The target was a DUF1549 domain-containing protein from Bythopirellula.

Target sequence: MVALLCFCILPTNGQQSIGPDTQQGRQLSLKQQLTLGLKAVTPSDKEFIDLVVLRVEQGKLPRSLVDSTFLWARQRADAKSYSRSLRPMVYFKPGLIARTKKLHIEL

Starting nanobody, numbered sequentially rather than by an antibody scheme: QVQLQESGGGLVQAGGSLRLSCAASGSTVSLELMGWYRQAPGKQRELVAVIIDTYPAYADSVKGRFTISRDNAKNTVYLQMDSLRPEDTAVYYCNAVPEGNPRLDYWGQGTQVTVSS

Structure prediction before any mutation:
């Protein structure tokens, strides 16, 4: 059994689910990931997510920063110290803004 | 250990304003997040507002009426509450989370806000 199927394999370059030349799938996946995972329900939340997705697509906002902030925001909202569930979006937006400012990345 | 002390609560008529303050003491580590929660009788504690560095976020029910701010030099967070409604009646709790330990929360003892009709 060839663990060689570990696939540095070219056809999945940037695509655990979608090919590299179909950026539409990855952007919809990122938008869906953020919308669902942050429980974004208001128009303001969705506008911010659209901005984030656009900046990642333009190469101006590192995807890794978005991903780490997303995971951090979810961990915060899932903490049981508050005795109730919170929407991770309330942490994601100010968290990402603060982190991008520290790195001199404009949103 | 961080100790949080709220002040500024009280009785106010609907449409009025109050400003809550929460001073943090005893911390040798930076507080990444500060915030305000509230709990009305018979209800679960709910988020009102949070602030990370100087960047705020709000619960939908208070957007446009409440403003959270922070004075990092004084380790103090504020909640300006305008256009108060009877539904805002609750005990308001200050919350803080240290940098580097996201599961550790500090809580104040709470301050009562009562908004009369």
């Amino acid at each position: 059994m060839v663990a060689l199927l570990c696939f540095c394999i070219l056809p999945t370059n940037g695509q655990q689910s979608i090919g590299p030349d179909t950026q539409q799938g990855r952007q919809l996946s990122l938008k869906q990931q953020l919308t669902l995972g942050l429980k974004a329900v208001t128009p303001s939340d969705k506008e911010f997510i659209d901005l984030v997705v656009l900046r990642v697509e333009q190469g101006k906002l590192p995807r890794s920063l978005v991903d780490s902030t997303f995971l951090w925001a979810r961990q915060r909202a899932d903490a049981k110290s508050y005795s109730r569930s919170l929407r991770p979006m309330v942490y994601f937006k100010p968290g990402l803004i603060a982190r991008t400012k520290k790195l001199h990345i404009e949103l | 250990q961080v100790q949080l002390q709220e002040s500024g609560g009280g009785l106010v008529q609907a449409g009025g304003s109050l400003r809550l303050s929460c001073a943090a003491s005893g911390s040798t580590v930076s507080l990444e997040l500060m915030g305000w929660y509230r709990q009305a009788p018979g209800k679960q504690r709910e988020l009102v507002a949070v602030i990370i560095d100087t960047y705020p976020a709000y619960a939908d029910s208070v957007k446009g009426r409440f403003t959270i701010s922070r004075d990092n030099a004084k380790n103090t967070v504020y909640l300006q509450m305008d256009s108060l409604r009877p539904e805002d009646t609750a005990v308001y709790y200050c919350n803080a989370v240290p940098e580097g330990n996201p599961r550790l929360d500090y809580w104040g003892q709470g301050t009562q806000v009562t908004v009369s009709s």

All structures and binding outcomes here were predicted, with no experimental measurement behind them.

Trial 1 combined Y55H, N101S, P102I and D105Y. The binder's Tyr55 had rested against target Pro94, Ile97, Ala98 and Lys101. In CDR3, Asn101 had no steady partner, Pro102 made a backbone hydrogen bond to target Arg76, and Asp105 formed a salt bridge with Arg76 while packing and hydrogen-bonding with target Tyr82. The variant scored far below the starting design, which remained the incumbent. It could not be placed reliably on the target, and no single change could be blamed.

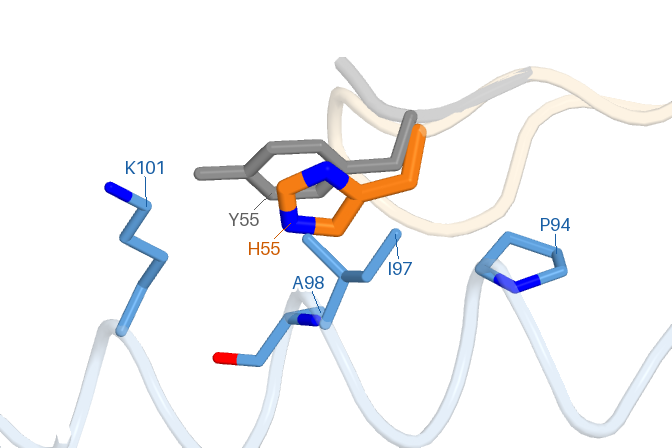
Y55H is overlaid on the earlier pose, with the old side chain gray, the new one orange, and target Pro94, Ile97, Ala98 and Lys101 blue. Each close-up shows one of several predicted models, with close polar atoms joined by dashes; some don't hold up in repeat predictions, and the text doesn't count them.

Trial 2 isolated D105Y, replacing the aspartate that engaged target Arg76 and Tyr82. The predicted effect was strongly negative, and no dependable binding mode emerged. Tyrosine is bulky and neutral, so the loss of a compact negative charge beside the arginine probably mattered.

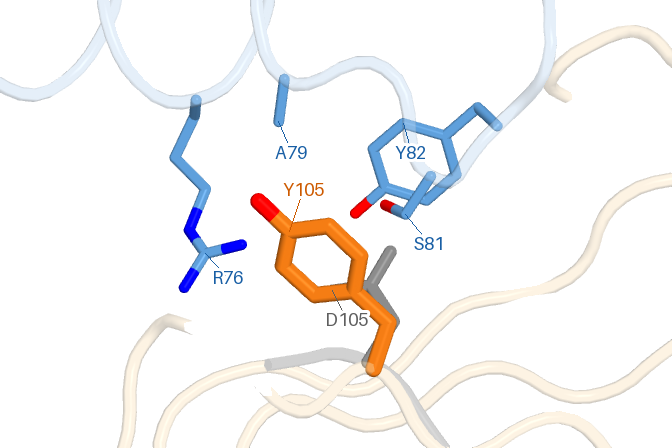
D105Y is overlaid on the earlier pose near target Arg76 and Tyr82.

Trial 3 joined I52L, D53N and Y55F in CDR2 with D105A. Ile52 had packed against target Trp72 and Pro94, Asp53 had grazed Ala98, Tyr55 had covered the patch around Ile97, and Asp105 had paired with Arg76. This variant was predicted to bind much more weakly, and its placement was uncertain. The CDR2 changes were chemically modest, but their cost could not be separated from that of removing the salt bridge.

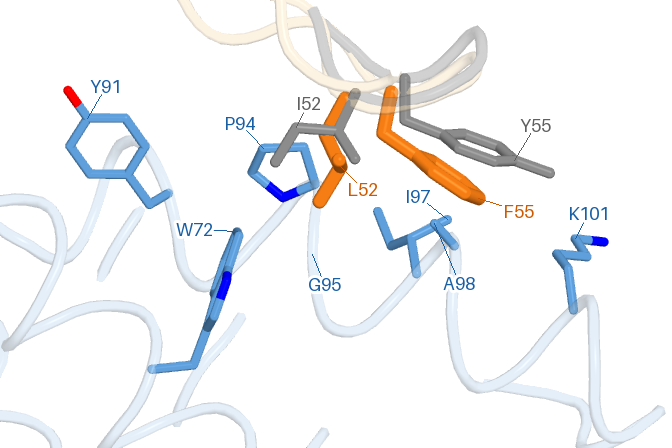
I52L and Y55F are superimposed on the earlier pose beside target Trp72, Pro94 and Ala98.

Trial 4 made V50I in CDR2, where valine only just reached target Val90 and Tyr91. It scored above the starting design and became the incumbent. Ile50 packed against Tyr91, suggesting that one extra carbon closed a small hydrophobic gap while keeping valine's branched shape.

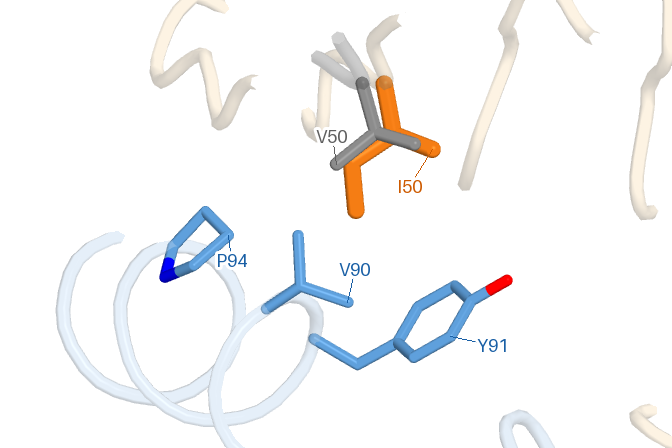
V50I is shown with target Val90, Tyr91 and Pro94.

Trial 5 introduced L33H, D53S, Y58H and R103H. Leu33 in CDR1 had leaned on target Trp72 and Tyr91, while Asp53, Tyr58 and Arg103 had only brushed target Ala98, Val90 and Gln75, respectively. The set was predicted to be severely damaging and gave no trustworthy complex. A polar histidine may have suited the aromatic patch less well than leucine, although L33H was never tested alone.

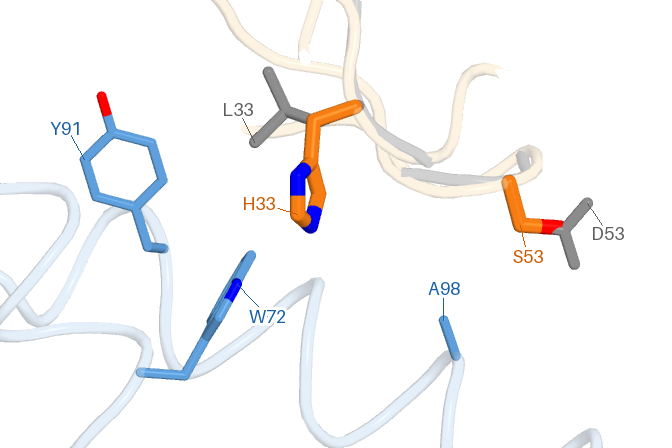
L33H and D53S are overlaid on the earlier pose near target Trp72, Tyr91 and Ala98.

Trial 6 altered CDR2 with I52T, D53G, Y55R and P56V. Ile52 had contacted target Trp72 and Pro94, and Tyr55 had added a hydrogen bond to target Lys101 to its packing. Asp53 and Pro56 had skimmed target Ala98 and Pro94. The result scored far below the incumbent, with no clear binding orientation. Lost hydrophobic surface and altered loop flexibility were both plausible causes.

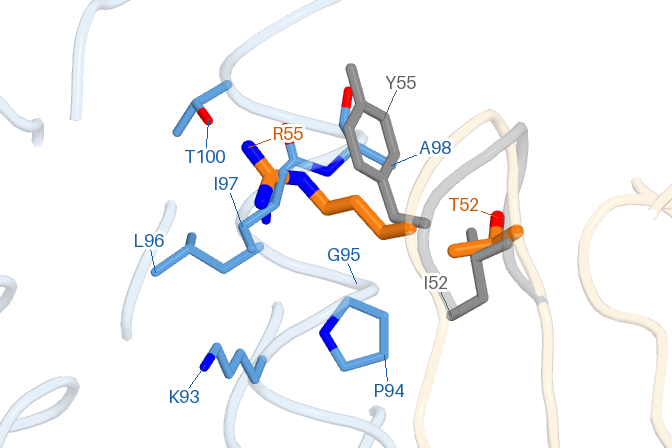
Y55R and I52T are laid onto the earlier pose beside target Pro94, Ile97 and Ala98.

Trial 7 comprised Y55A, Y58Q, V97Q and D105S. Tyr55 had lain along the target helix from Pro94 to Lys101, and Asp105 had paired with target Arg76. The binder's Tyr58 and Val97 had made marginal contact with Val90 and Arg76. Together the changes were predicted to destabilize the complex greatly. No reliable arrangement was found, perhaps because an aromatic contact and a salt bridge were removed at once.

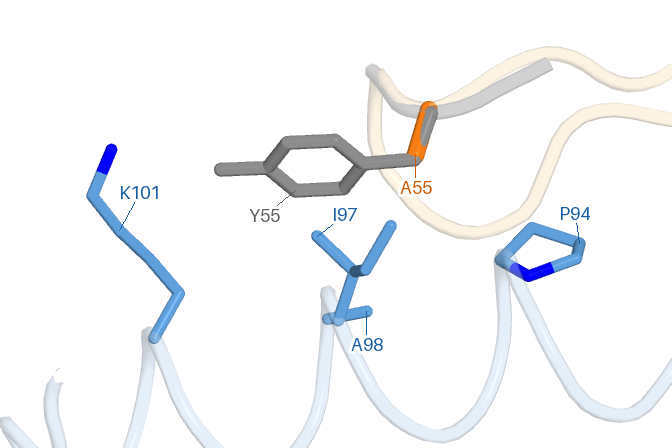
Y55A is overlaid on the earlier pose with target Pro94, Ile97, Ala98 and Lys101.

Trial 8 tested Y55R alone, exchanging the ring that lay on target Pro94, Ile97, Ala98 and Lys101. Much weaker binding was predicted, without a convincing placement. A flexible arginine probably covered this largely nonpolar patch poorly, and it would have brought positive charge close to Lys101.

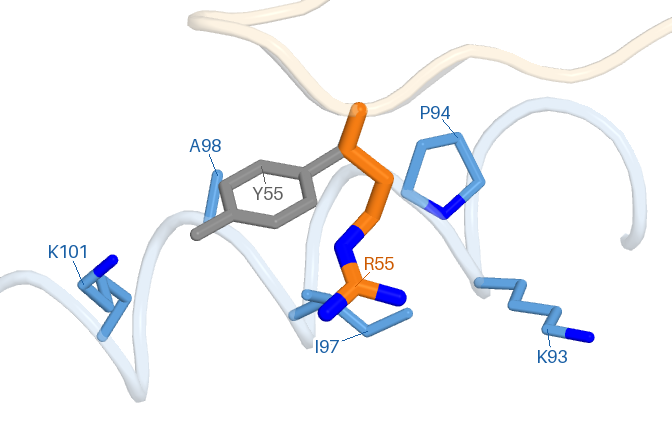
Y55R is superimposed on the earlier pose near target Lys93, Pro94, Ile97 and Lys101.

Trial 9 made only I52L, at the CDR2 contact with target Trp72 and Pro94. Its predicted effect was large and negative. The binder shifted, and Leu52 lay against target Ala98 and Arg99 instead. New contacts appeared, including binder Tyr55 with Lys102, but binder Leu33 and Ile50 both lost Tyr91, and Leu47 lost Leu86. The two side chains are isomers, so the problem was probably shape.

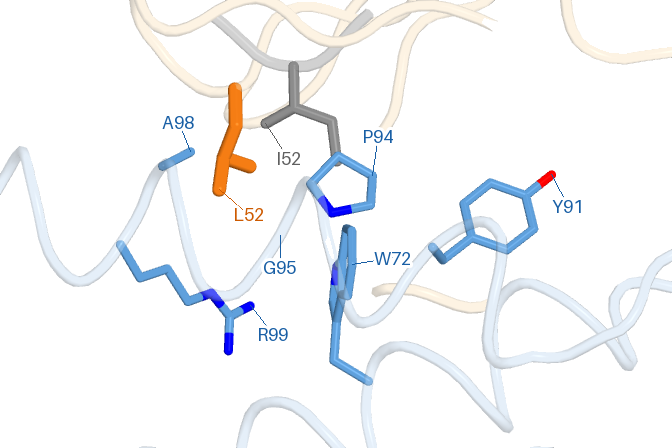
I52L is shown with target Trp72, Pro94, Ala98 and Arg99.

Trial 10 applied I50T to the residue packed against target Tyr91. It scored far below the incumbent and could not be docked with confidence. Threonine is close in size to the original valine, which suggested that its hydroxyl was unwelcome in this hydrophobic spot.

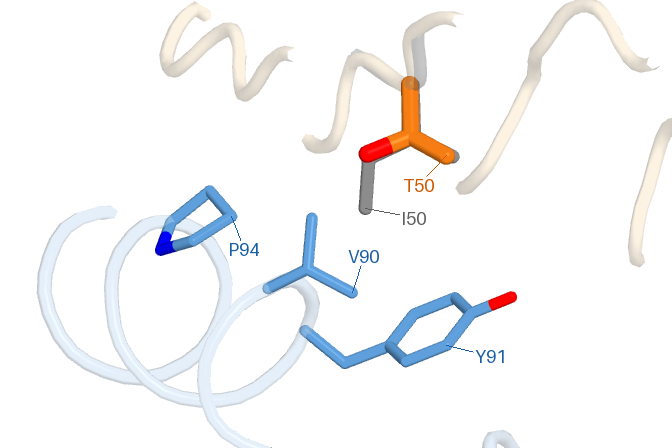
I50T is overlaid on the earlier pose beside target Val90, Tyr91 and Pro94.

Trial 11 combined L33I, Y55D, R103T and D105Y. Leu33 had contacted target Trp72 and Tyr91, Tyr55 had covered the patch around Ile97, Arg103 had grazed Gln75, and Asp105 had paired with Arg76. The combination was predicted to be highly damaging, and its binding mode was unresolved. D105Y had already been costly alone, so little could be learned about the other changes.

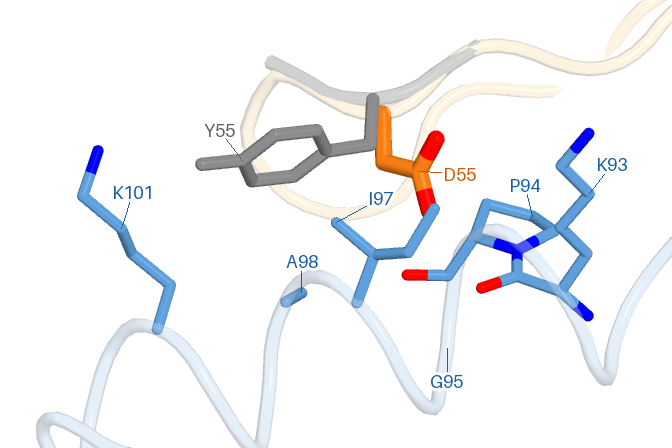
Y55D is laid onto the earlier pose near target Pro94, Ile97, Ala98 and Lys101.

Trial 12 reversed a CDR3 charge with R103E, where arginine had made only glancing contact with target Gln75. The variant was predicted to bind far more weakly and had no well-defined position on the target. That slight contact did not explain so large a loss.

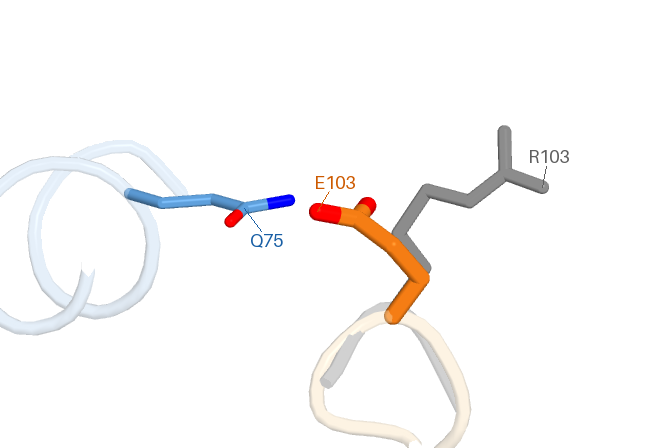
R103E is overlaid on the earlier pose beside target Gln75.

Trial 13, E99D, shortened a CDR3 glutamate that formed a salt bridge with target Lys102. The predicted effect was negative. Asp99 kept the charge but had no steady partner, probably because it could no longer reach the lysine.

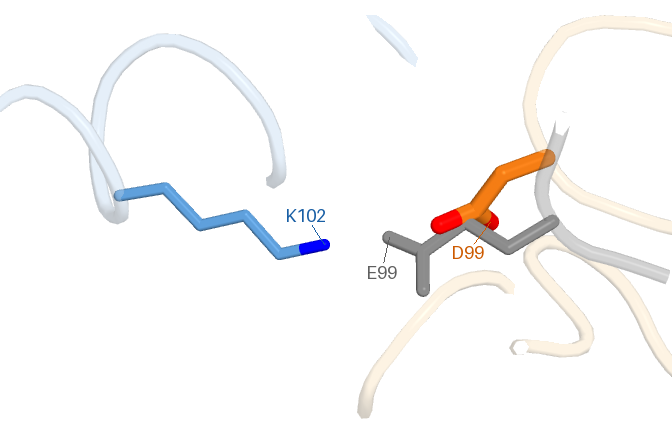
E99D is shown with target Lys102.

Trial 14 placed D105F at the binder's salt bridge with target Arg76. This was predicted to destabilize the complex severely, leaving its geometry uncertain. Phenylalanine fared like tyrosine, again suggesting that a neutral ring was a poor substitute for a carboxylate on this basic surface.

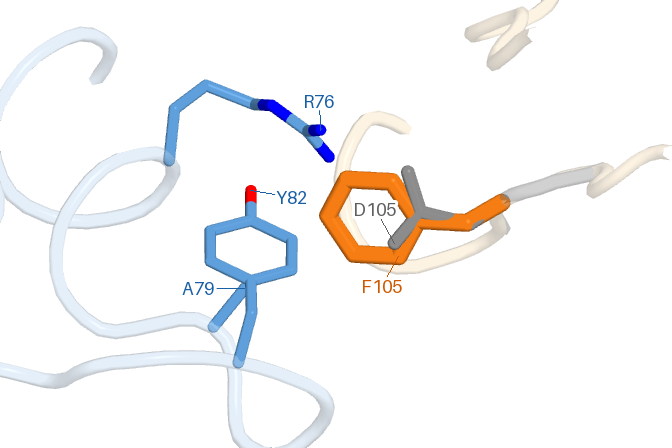
D105F is superimposed on the earlier pose near target Arg76, Ala79 and Tyr82.

Trial 15 made Y55N, replacing the tyrosine that packed along the target helix and hydrogen-bonded to Lys101. It scored far below the incumbent, with no credible placement. Asparagine can hydrogen-bond and adds no charge, so this result and Y55R together pointed to the broad ring as the important feature.

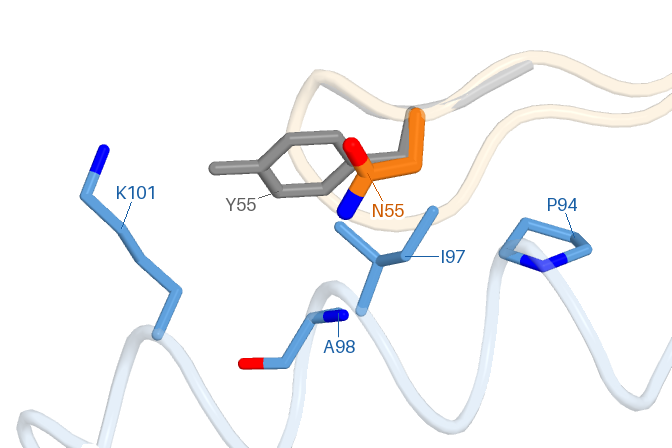
Y55N is overlaid on the earlier pose with target Pro94, Ile97, Ala98 and Lys101.

Trial 16, V97G, removed a CDR3 side chain that had scarcely met target Arg76. The change was predicted to be advantageous and joined V50I in the incumbent. Gly97 itself still made little contact, but binder Leu33 now packed against Arg76 and Pro98 formed a backbone hydrogen bond to it, while Glu99 lost its salt bridge with target Lys102. Extra room or flexibility may have let the loop settle around the arginine.

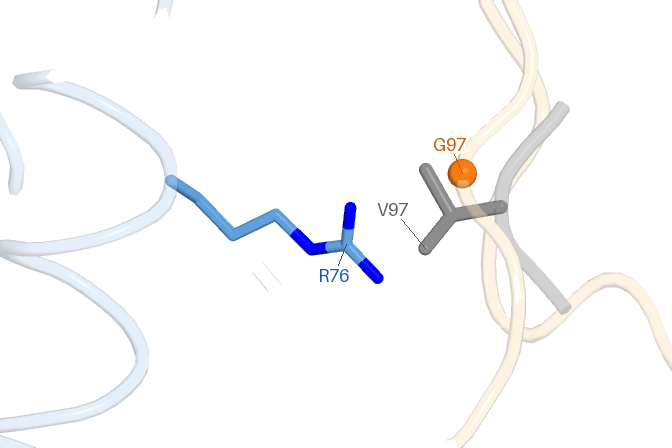
V97G is shown with target Arg76.

Trial 17 brought together I52A, G97D, P102L and R103F. Ile52 had packed against target Trp72 and Pro94, and Gly97 had grazed Arg76. Pro102 had rested on target Trp72, Gln75 and Arg76, with a backbone hydrogen bond to the arginine, while Arg103 had brushed Gln75, Asp78 and Ala79. The variant was predicted to bind more tightly, and all four changes were carried forward.

Asp97 formed salt bridges with target Arg76 and Lys80, Ala52 kept the Pro94 contact, and Phe103 lay against Gln75. Leu102 retained the packing with Trp72 and Gln75 and the backbone bond. Elsewhere, binder Arg45 traded packing against Tyr82 for backbone-mediated hydrogen bonds with Lys80 and Ser81, and Asn95 bonded to Lys80, while Leu33 and Pro98 gave up their new Arg76 contacts. An acid between two basic residues was a plausible source of the gain, but none of the changes was isolated.

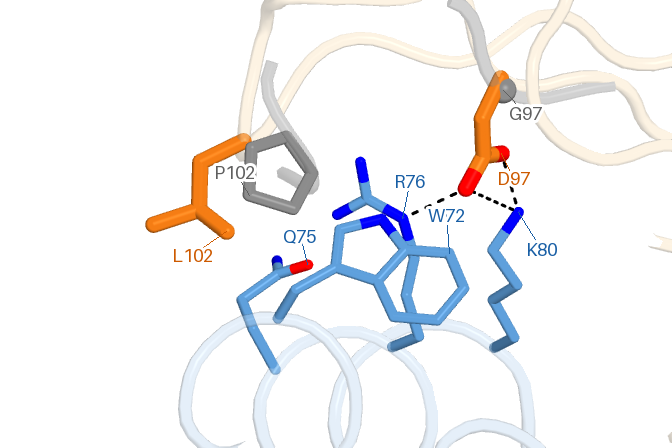
P102L and G97D are shown with target Trp72, Gln75, Arg76 and Lys80, the old binder laid onto the new pose.

Trial 18 made A57S in CDR2, where alanine had nestled against target Val90 and Pro94. The predicted effect was strongly negative. Ser57 kept both contacts and even hydrogen-bonded to the Val90 backbone. However, binder Arg45 lost its bonds with Lys80 and Ser81 and returned to Tyr82, and Asn95 stopped packing against Lys80. Accommodating the hydroxyl may have nudged the binder enough to cost more elsewhere than the new bond supplied.

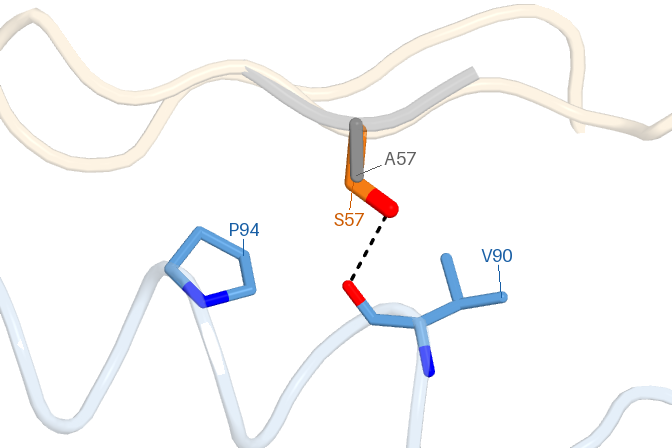
A57S is shown with target Val90 and Pro94.

Trial 19, I50V, restored valine where isoleucine had packed against target Val90 and Tyr91. It was predicted to be tolerated, scoring about level with the incumbent, which was retained. Val50 still packed against Tyr91, so the extra carbon apparently mattered less in this remodelled interface than in trial 4.

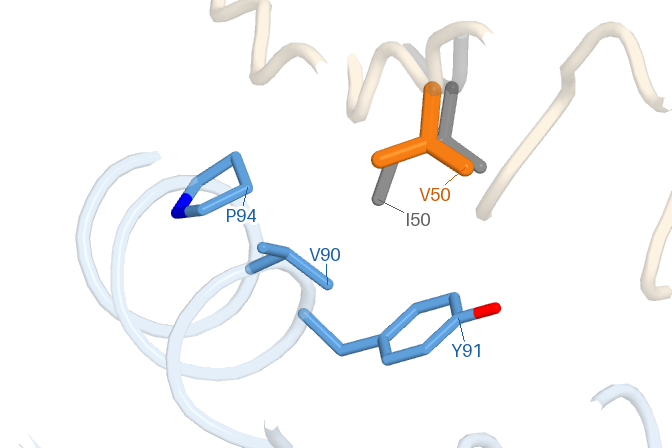
I50V is shown with target Val90, Tyr91 and Pro94.

The best design came from trial 17 and scored far above the start, differing from it by V50I, I52A, V97D, P102L and R103F.

Final sequence: QVQLQESGGGLVQAGGSLRLSCAASGSTVSLELMGWYRQAPGKQRELVAIIADTYPAYADSVKGRFTISRDNAKNTVYLQMDSLRPEDTAVYYCNADPEGNLFLDYWGQGTQVTVSS

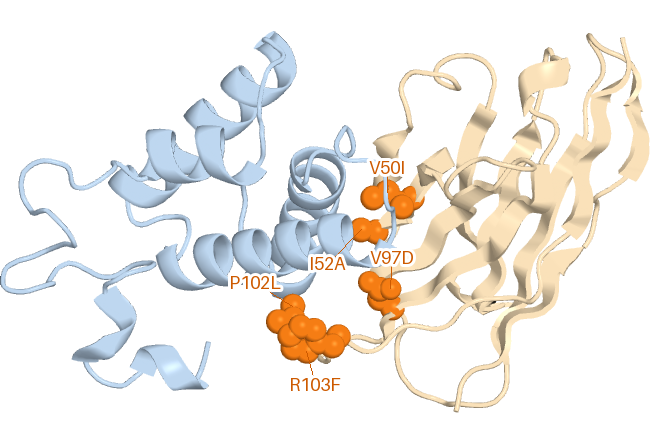
The whole final complex is shown with the target pale blue, the binder pale orange, and side chains that differ from the start as orange spheres.

The predictions favored a closely fitted nonpolar surface against target Trp72, Val90, Tyr91 and the helix from Pro94 to Ala98. On the binder, that meant leucine at 33, isoleucine or valine at 50, an aromatic tyrosine at 55 and a small alanine at 57. Position 52 accommodated isoleucine or, alongside other changes, alanine. Framework residues extended the interface, with Tyr37 hydrogen-bonding to target Tyr91, Arg45 engaging Lys80 and Ser81, and Leu47 covering Leu86.

In CDR3, the predictions favored acids positioned to reach the target's basic residues: Asp97 for Arg76 and Lys80, Asp105 for Lys80 in the final complex, and the longer Glu99 for Lys102. Hydrophobic Leu102 and Phe103 fitted beside target Gln75, though their individual value was untested. The predictions disfavored hydroxyls at binder positions 50 and 57, leucine at 52, arginine or asparagine at 55, a shorter acid at 99, and aromatic rings at 105. Negative charge was not favored everywhere, as glutamate at 103 showed, and even a new hydrogen bond could accompany a large predicted loss when the rest of the interface changed.